Scientist: The binder covers a stretch of strands and loops on the sporulation protein YabP from Eubacteriales, along with a helix near the end of that chain. It is a minibinder of 91 residues.

The target sequence is MEENCKGNVLIEDRLKLTVTGVIDVDCFDNENVILITELGTLIVSGSNFRINRLNVDIGEIIIEGEISGLVYSDGYSRKSKGSFLSKMFK

The starting binder is SARKVIEELERIEYIAERLGSLEYYYRNLIRLVERLSGRELPPHPSEENMRKARLIGRFYALNMKNAESEEEAERWVREFVNHVIDFLERQ

Modelled complex:
């Protein structure tokens, strides 16, 4: 179970978001966070966002702020993302 | 200063992206932290370590840029330095 989990999303009180399996942070400001994850691109919308913690071993990011929406986007620019990630390995 | 660190991280990221080289990013991130800390830091290169270091660098660069004051940005710089040292020492 734990060995096969590619990532989790946990929302607490709409004020704290814990995401695991994060590969990269594409965007972060007070109203938007875009995370590249093992499960796809996660777009987080809200206000007053702060990212307090990073655990690089499991790719865990904890975001605090007022969360209004979470969307997995399969249409995020694959051309740009794919090329960048491929070159990062060599 | 935090502004100088942000500029250097952005430069490293830009060049690494243009080269398509995670190794360039990794080695220059470590060099930056050596300058900031005054310590010699063995790199321990591997694809996993270089990917993790990229995530660390991106996380802290974004937090430094989004800081609401220079003092907050400088706290992020200190945490960046400490995190990279900690990361490398566990390798």
């Amino acid at each position: 179970m734990e060995e096969n989990c590619k990532g989790n999303v946990l929302i607490e009180d709409r004020l704290k978001l814990t995401v695991t399996g994060v590969i990269d942070v594409d965007c972060f400001d007070n109203e938007n966070v875009i995370l590249i994850t093992e499960l796809g691109t996660l777009i987080v919308s809200g206000s007053n966002f702060r990212i307090n913690r990073l655990n690089v071993d499991i790719g865990e990011i904890i975001i605090e702020g007022e969360i209004s929406g979470l969307v997995y986007s399969d249409g995020y620019s694959r051309k740009s993302k794919g090329s960048f990630l491929s070159k990062m390995f060599k | 200063s935090a502004r100088k660190v942000i500029e250097e991280l952005e430069r490293i990221e830009y060049i690494a992206e243009r080269l398509g080289s995670l190794e360039y990013y990794y080695r220059n991130l470590i060099r930056l932290v050596e300058r900031l800390s005054g310590r010699e830091l063995p790199p321990h290169p591997s694809e996993e370590n270089m990917r993790k270091a990229r995530l660390i660098g991106r996380f802290y660069a974004l937090n430094m840029k989004n800081a609401e004051s220079e003092e907050e940005a400088e706290r992020w710089v200190r945490e960046f330095v400490n995190h990279v040292i900690d990361f490398l020492e566990r390798q």

Colleague: Its third helix makes most of the contacts. Every structure here is computed, and each effect on binding is a judgment drawn from how a prediction model rates the interface, with nothing measured. We compare each mutant with the baseline, the best design so far.

Scientist: What happens if we swap the binder's glutamate 68 to aspartate and arginine 90 to glutamate?

Colleague: Predicted binding stays about level. In a loop, Asp68 forms a salt bridge with the target's Arg50, which Glu68 only grazes. In the fourth helix, Glu90 gives up Arg90's bridge to the target's Asp57, and a few contacts elsewhere disappear. Gains and losses may cancel, and neither swap is kept.

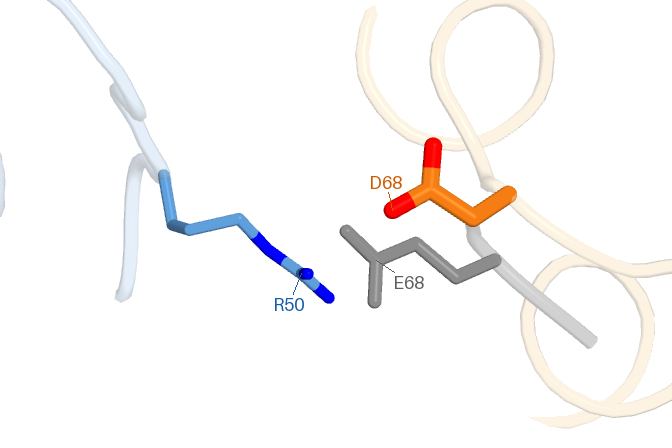
Glutamate 68 to aspartate beside the target's Arg50, with the old side chain gray, the new one orange and target residues blue. These views use one predicted model apiece and draw its polar contacts as dashes; the discussion ignores those that don't recur across predictions.

Scientist: What about glycine 20 to arginine, in a binder loop?

Colleague: That is predicted to boost binding. Gly20 only brushes the target's Lys87, Met88 and Lys90, whereas Arg20 rests against Lys87. Both are positive, so I infer that contact along their long side chains outweighs the repulsion. This mutant becomes the baseline.

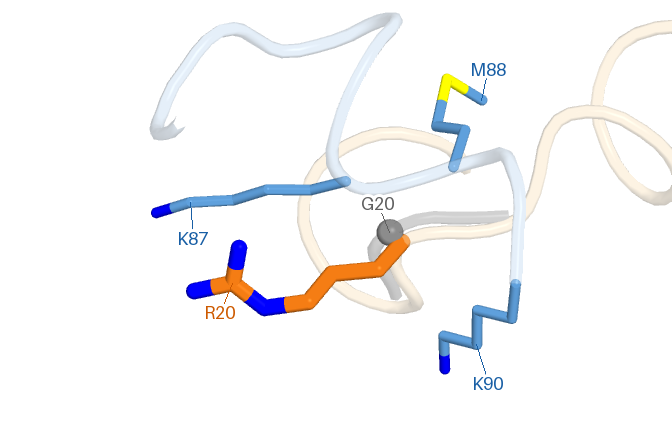
Glycine 20 to arginine, with the target's Lys87, Met88 and Lys90.

Scientist: And asparagine 63 to methionine, in the third helix?

Colleague: The swap is predicted to boost binding, and we carry it forward. Asn63 hardly reaches the target's Phe28 and Ile51, but Met63 settles against Ile51, plausibly because a flexible, nonpolar chain suits that greasy residue. The binder also shifts, losing contacts with the target's Asp26, Phe28 and Leu54, so the effect may be more than local.

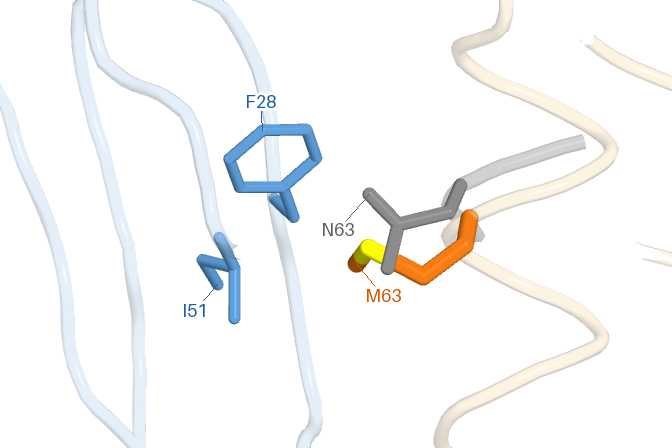
Asparagine 63 to methionine, with the target's Phe28 and Ile51.

Scientist: How does phenylalanine 59 to tyrosine fare, one turn along that helix?

Colleague: It is predicted to diminish binding sharply. Phe59 lies against the target's Ile51, Arg53 and Leu54, and with tyrosine the model cannot place the binder reliably. The added hydroxyl may be too polar or too bulky for this largely hydrophobic patch. Phe59 stays.

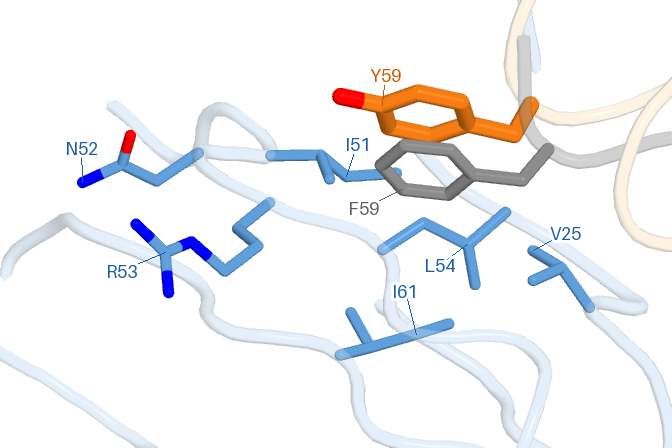
Phenylalanine 59 to tyrosine, with target residues including Ile51, Arg53 and Leu54.

Scientist: Suppose we change phenylalanine 59 to glutamate.

Colleague: Predicted binding falls steeply, so the baseline holds. The binder adopts a different position, and Glu59 makes no lasting contact with the target. Although the target's Arg53 might seem a natural partner, burying a charge beside its Ile51 and Leu54 is probably too costly.

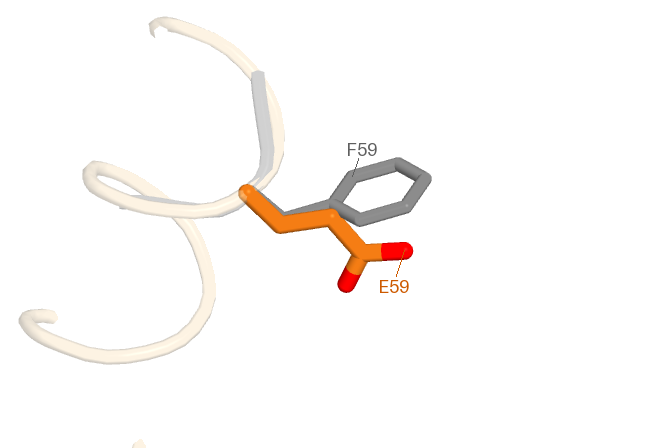
Phenylalanine 59 to glutamate, with the old binder overlaid on the new pose and no target residue near enough to draw.

Scientist: What does arginine 58 to lysine do, also in the third helix?

Colleague: It leaves predicted binding essentially unchanged. Either side chain forms salt bridges with the target's Asp24 and Asp26 and a hydrogen bond to its Val25 backbone. The nearby like charge simply changes from the target's Arg78 to its Lys81. A long, positive side chain appears sufficient, and we keep Arg58.

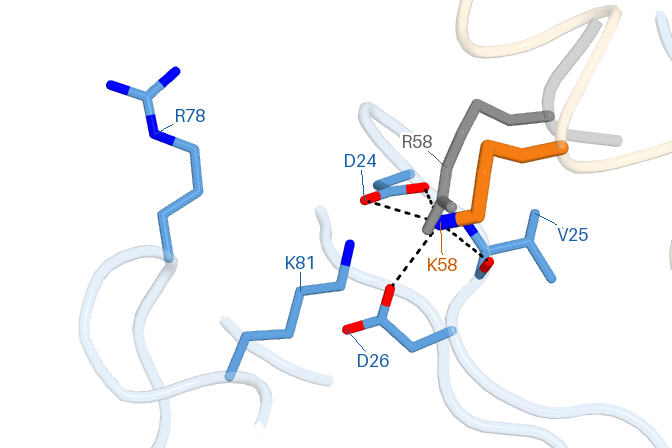
Arginine 58 to lysine, with the target's Asp24, Val25, Asp26, Arg78 and Lys81.

Scientist: Take arginine 54 to aspartate together with isoleucine 56 to valine, in the same helix.

Colleague: The pair is predicted to diminish binding greatly and is dropped. In the baseline, Arg54 bridges to the target's Asp24, and Ile56 touches the target's Val56. The mutant has no dependable placement. Facing Asp24 with another acid could cause repulsion, and valine offers less hydrophobic surface, but I cannot separate the effects.

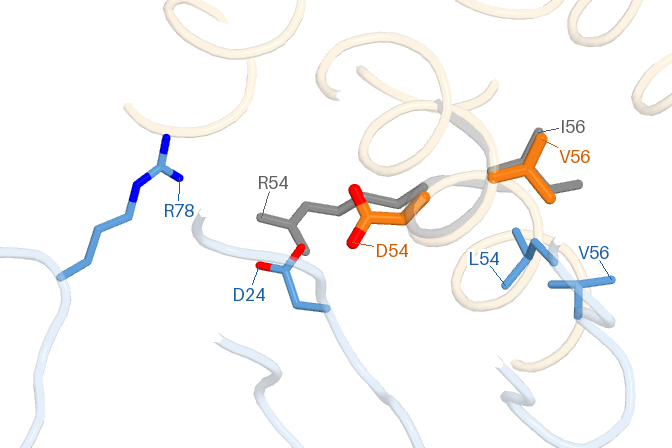
Arginine 54 to aspartate and isoleucine 56 to valine, overlaid on the baseline pose with the target's Asp24, Leu54, Val56 and Arg78.

Scientist: And arginine 54 to tryptophan with phenylalanine 59 to histidine?

Colleague: A large loss of binding is predicted, so the baseline stands. The model cannot settle on a bound arrangement. Tryptophan removes the charge that pairs with the target's Asp24, while histidine puts a polar ring where Phe59 meets the target's Ile51 and Leu54. Either could be responsible.

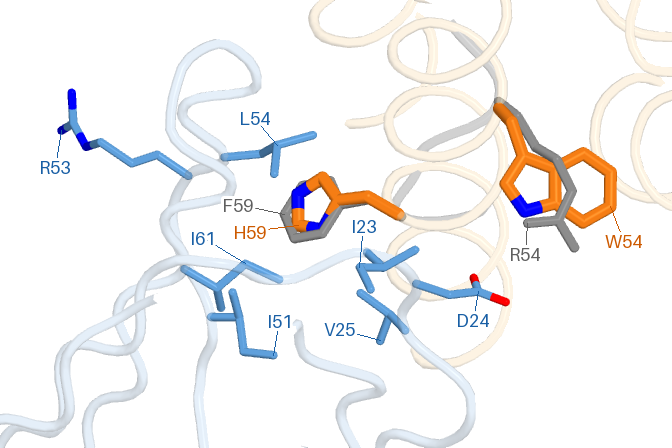
Arginine 54 to tryptophan and phenylalanine 59 to histidine, overlaid on the baseline pose with target residues including Asp24, Ile51 and Leu54.

Scientist: How about leucine 55 to tyrosine?

Colleague: That is predicted to diminish binding severely, and we keep leucine. From the third helix, Leu55 nestles among the target's Val22, Asp24 and Leu54. With tyrosine the binder's position becomes uncertain, which suggests that this space cannot take a large ring with a polar tip.

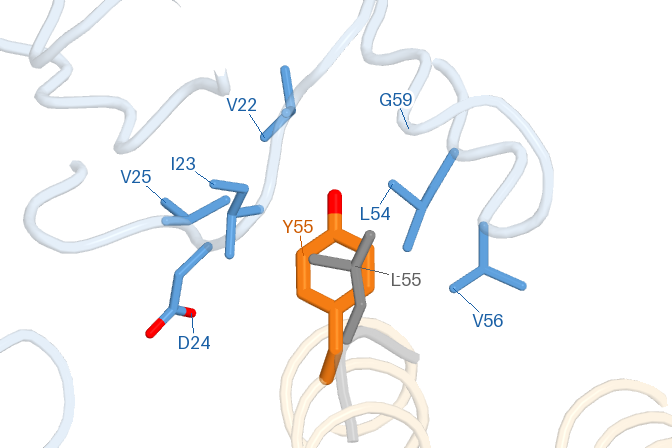
Leucine 55 to tyrosine, with target residues including Val22, Asp24 and Leu54.

Scientist: Farther along that helix, what comes of asparagine 66 to isoleucine?

Colleague: Predicted binding drops a long way, so the swap is discarded. Asn66 leans against the target's Phe28 and hydrogen bonds to its backbone, whereas Ile66 only skims Phe28 and Asp29. Isoleucine's branched side chain has no polar group, which may suit this strand's exposed backbone poorly.

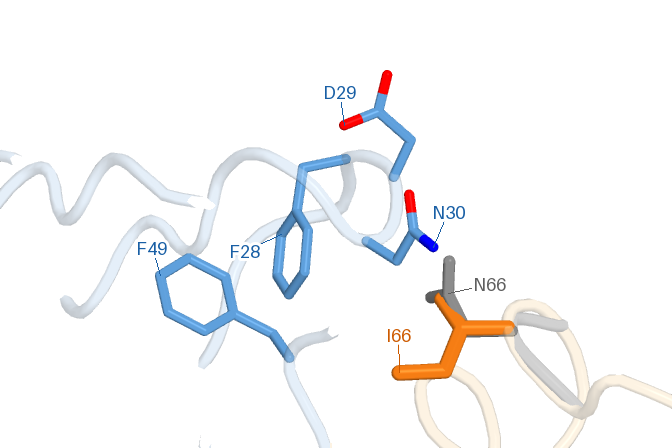
Asparagine 66 to isoleucine, with the old binder overlaid on the new pose beside the target's Phe28, Asp29, Asn30 and Phe49.

Scientist: What if we swap arginine 58 to methionine?

Colleague: It is predicted to diminish binding. Met58 makes only glancing contact with the target's Asp24 and Val25, without arginine's salt bridges or backbone hydrogen bond. The binder's Arg90 regains its bridge to the target's Asp57, but Arg58 remains the better choice. Since lysine is tolerated, I infer that length without charge is not enough.

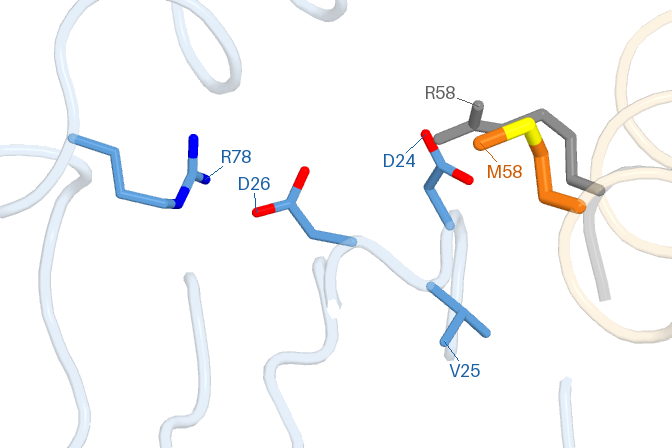
Arginine 58 to methionine, with the target's Asp24, Val25, Asp26 and Arg78.

Scientist: And phenylalanine 59 to histidine by itself?

Colleague: Alone, it is predicted to diminish binding heavily, and we leave it out. Phe59's contacts with the target's Ile51, Arg53 and Leu54 give way to an unreliable model of the complex. As with tyrosine and glutamate, polarity is a likely cause. This swap could account for the loss in the earlier pair, leaving the effect of Trp54 unknown.

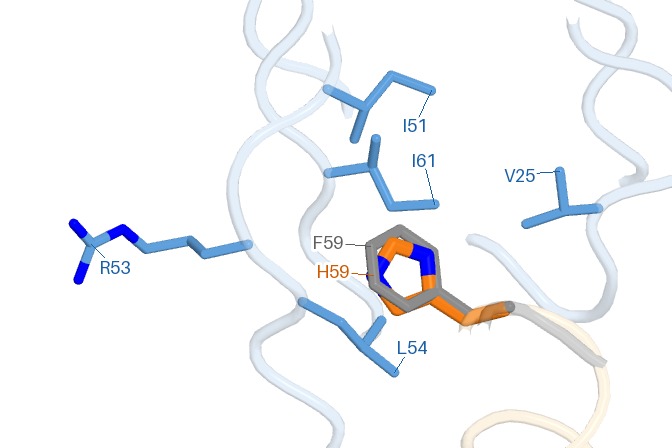
Phenylalanine 59 to histidine, overlaid on the baseline pose with target residues including Ile51, Arg53 and Leu54.

Scientist: What about lysine 52 to glutamine, early in the third helix?

Colleague: The prediction is a large drop in binding, so Lys52 stays. Lysine touches the target's Val56 and forms a salt bridge with its Asp57. Glutamine keeps the Val56 contact and adds a hydrogen bond to that backbone, while the binder's Arg90 picks up Asp57. The missing charge may matter, though these contacts hardly explain so large a loss.

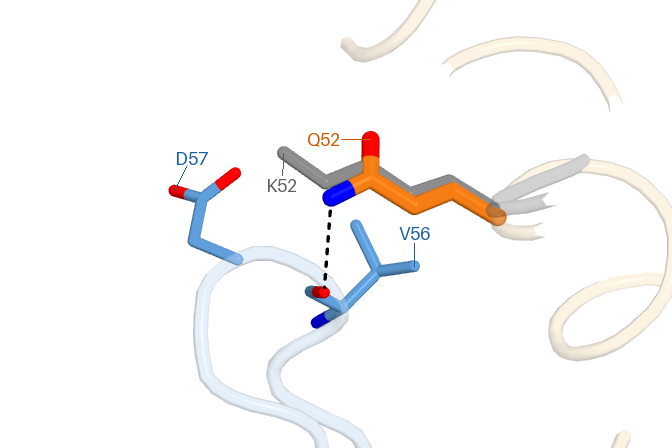
Lysine 52 to glutamine, with the target's Val56 and Asp57.

Scientist: How does phenylalanine 59 to valine do alongside asparagine 66 to glutamine?

Colleague: Together they are predicted to boost binding, giving a new baseline. Val59 keeps contact with the target's Ile51 and Leu54 but lets go of Arg53. Gln66 trades the target's Phe28 for a backbone hydrogen bond with its Arg50. As the binder shifts, its Ile56 meets the target's Leu54, and its Leu62 meets the target's Phe28 and Ile51. A smaller nonpolar residue may let the helix sit more snugly, but neither swap can be credited alone.

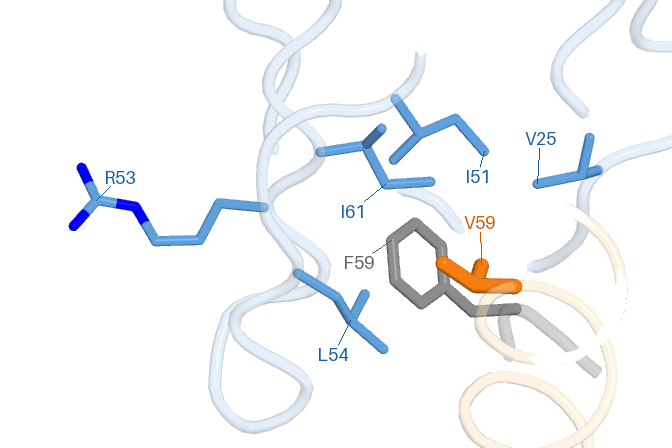
Phenylalanine 59 to valine, with target residues including Ile51, Arg53 and Leu54.

Scientist: From there, what about arginine 54 to lysine with methionine 63 to tyrosine?

Colleague: This mutant is predicted to diminish binding substantially and is set aside. Lys54 preserves the bridge to the target's Asp24 but loses arginine's contact with its Phe84. Tyr63 retains methionine's contacts with the target's Ile51 and Arg53 and adds backbone hydrogen bonds from Asn52 through Leu54. Elsewhere, the binder's Glu72 loses a bridge to the target's Arg50, and the binder's Arg58 nears the target's like-charged Arg78. Those costs may outweigh the new bonds, but which swap causes them is unclear.

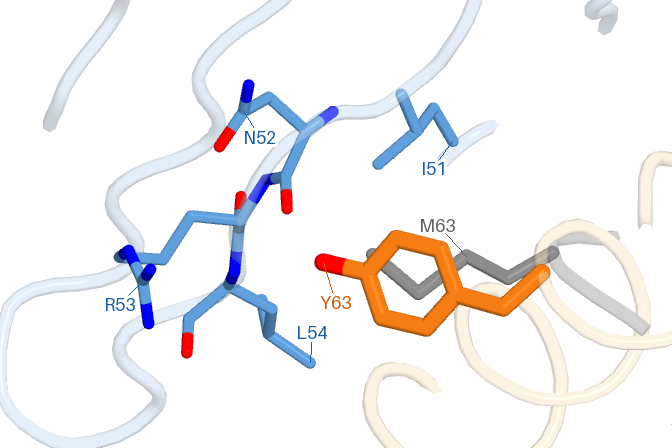
Methionine 63 to tyrosine, with the target's Ile51, Asn52, Arg53 and Leu54.

Scientist: What does glutamate 40 to arginine do, in a binder loop?

Colleague: Predicted binding barely moves. Neither side chain engages the target consistently, which probably explains why reversing the charge matters so little. The baseline keeps Glu40.

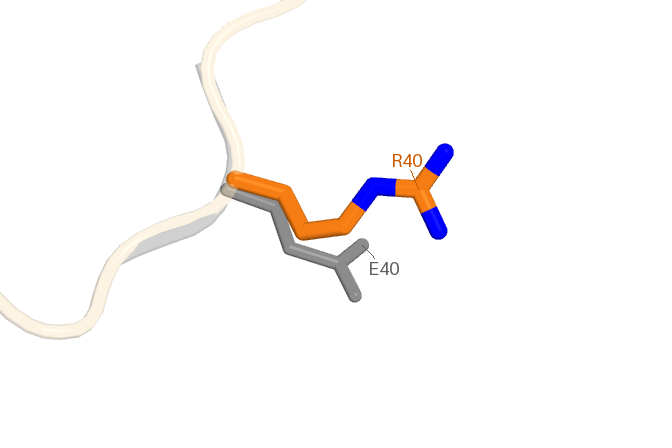
Glutamate 40 to arginine, with no target residue near enough to draw.

Scientist: And tyrosine 60 to glutamate, back in the third helix?

Colleague: That is predicted to diminish binding by a wide margin, so Tyr60 stays. Its ring lies against the target's Leu54, while Glu60 finds no stable partner on the target. A charged side chain is presumably a poor cover for that leucine.

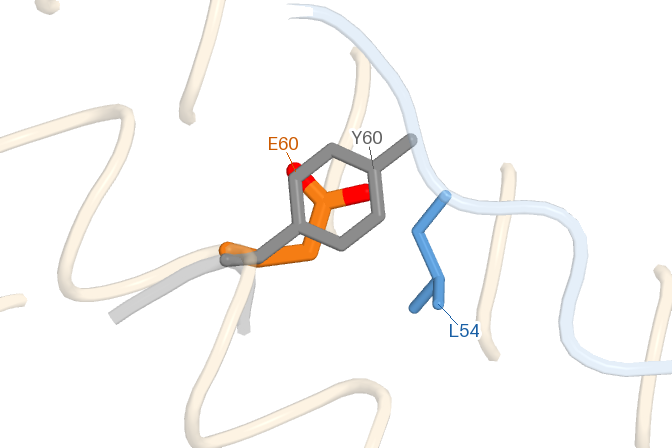
Tyrosine 60 to glutamate, with the target's Leu54.

Scientist: What happens with glutamine 66 to histidine?

Colleague: Binding is predicted to hold about steady, and Gln66 is retained. His66 gives up the backbone hydrogen bond with the target's Arg50 and rests against its Phe28, while the binder's Arg58 gains a hydrogen bond to the target's Asp26 backbone. The position seems to accept several polar side chains with different partners.

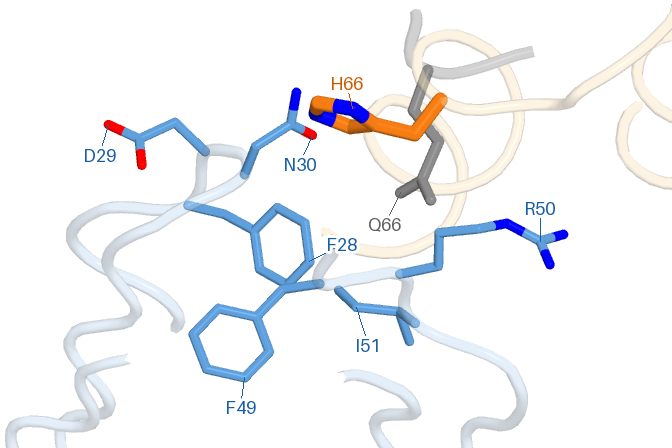
Glutamine 66 to histidine, with target residues including Phe28, Arg50 and Ile51.

Scientist: Which design comes out best overall?

Colleague: It is the one combining glycine 20 to arginine, phenylalanine 59 to valine, asparagine 63 to methionine and asparagine 66 to glutamine. It is predicted to bind far better than the start, with a confidently modelled interface.

Its sequence is SARKVIEELERIEYIAERLRSLEYYYRNLIRLVERLSGRELPPHPSEENMRKARLIGRVYALMMKQAESEEEAERWVREFVNHVIDFLERQ

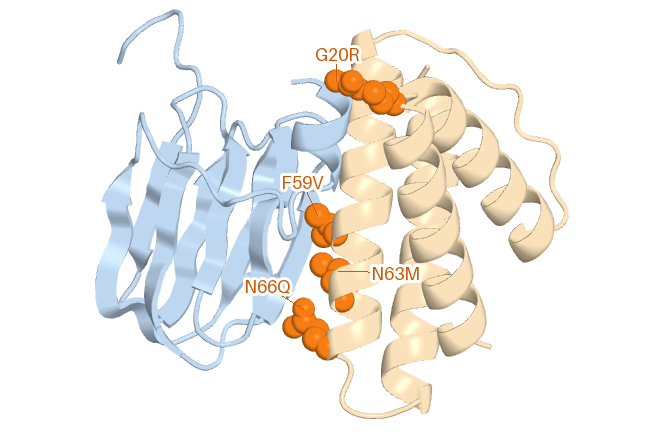
The final complex, with the target pale blue, the binder pale orange and side chains that differ from the start as orange spheres.

Scientist: So what does this target want from a binder?

Colleague: The predictions favor a helix with a hydrophobic face over the target's Phe28, Ile51, Leu54 and Val56, supplied by the binder's Leu55, Ile56, Val59, Tyr60, Leu62 and Met63. Beside that face, they favor positive side chains at binder positions 52, 54 and 58, near the target's Asp57, Asp24 and Asp26, although position 54 is never changed alone. Position 66 suits a polar residue such as glutamine or histidine.

At the edges, the binder's Glu72 and Arg90 pair with the target's Arg50 and Asp57, and its Ala16, Glu17 and Leu22 cover the target's helix. Arginine is favored over glycine at binder position 20, even though its own contact does not persist in the final model.

The predictions argue against polar or charged side chains at binder position 59, tyrosine at 55, glutamate at 60, isoleucine at 66, and removing the positive charge at 52 or 58.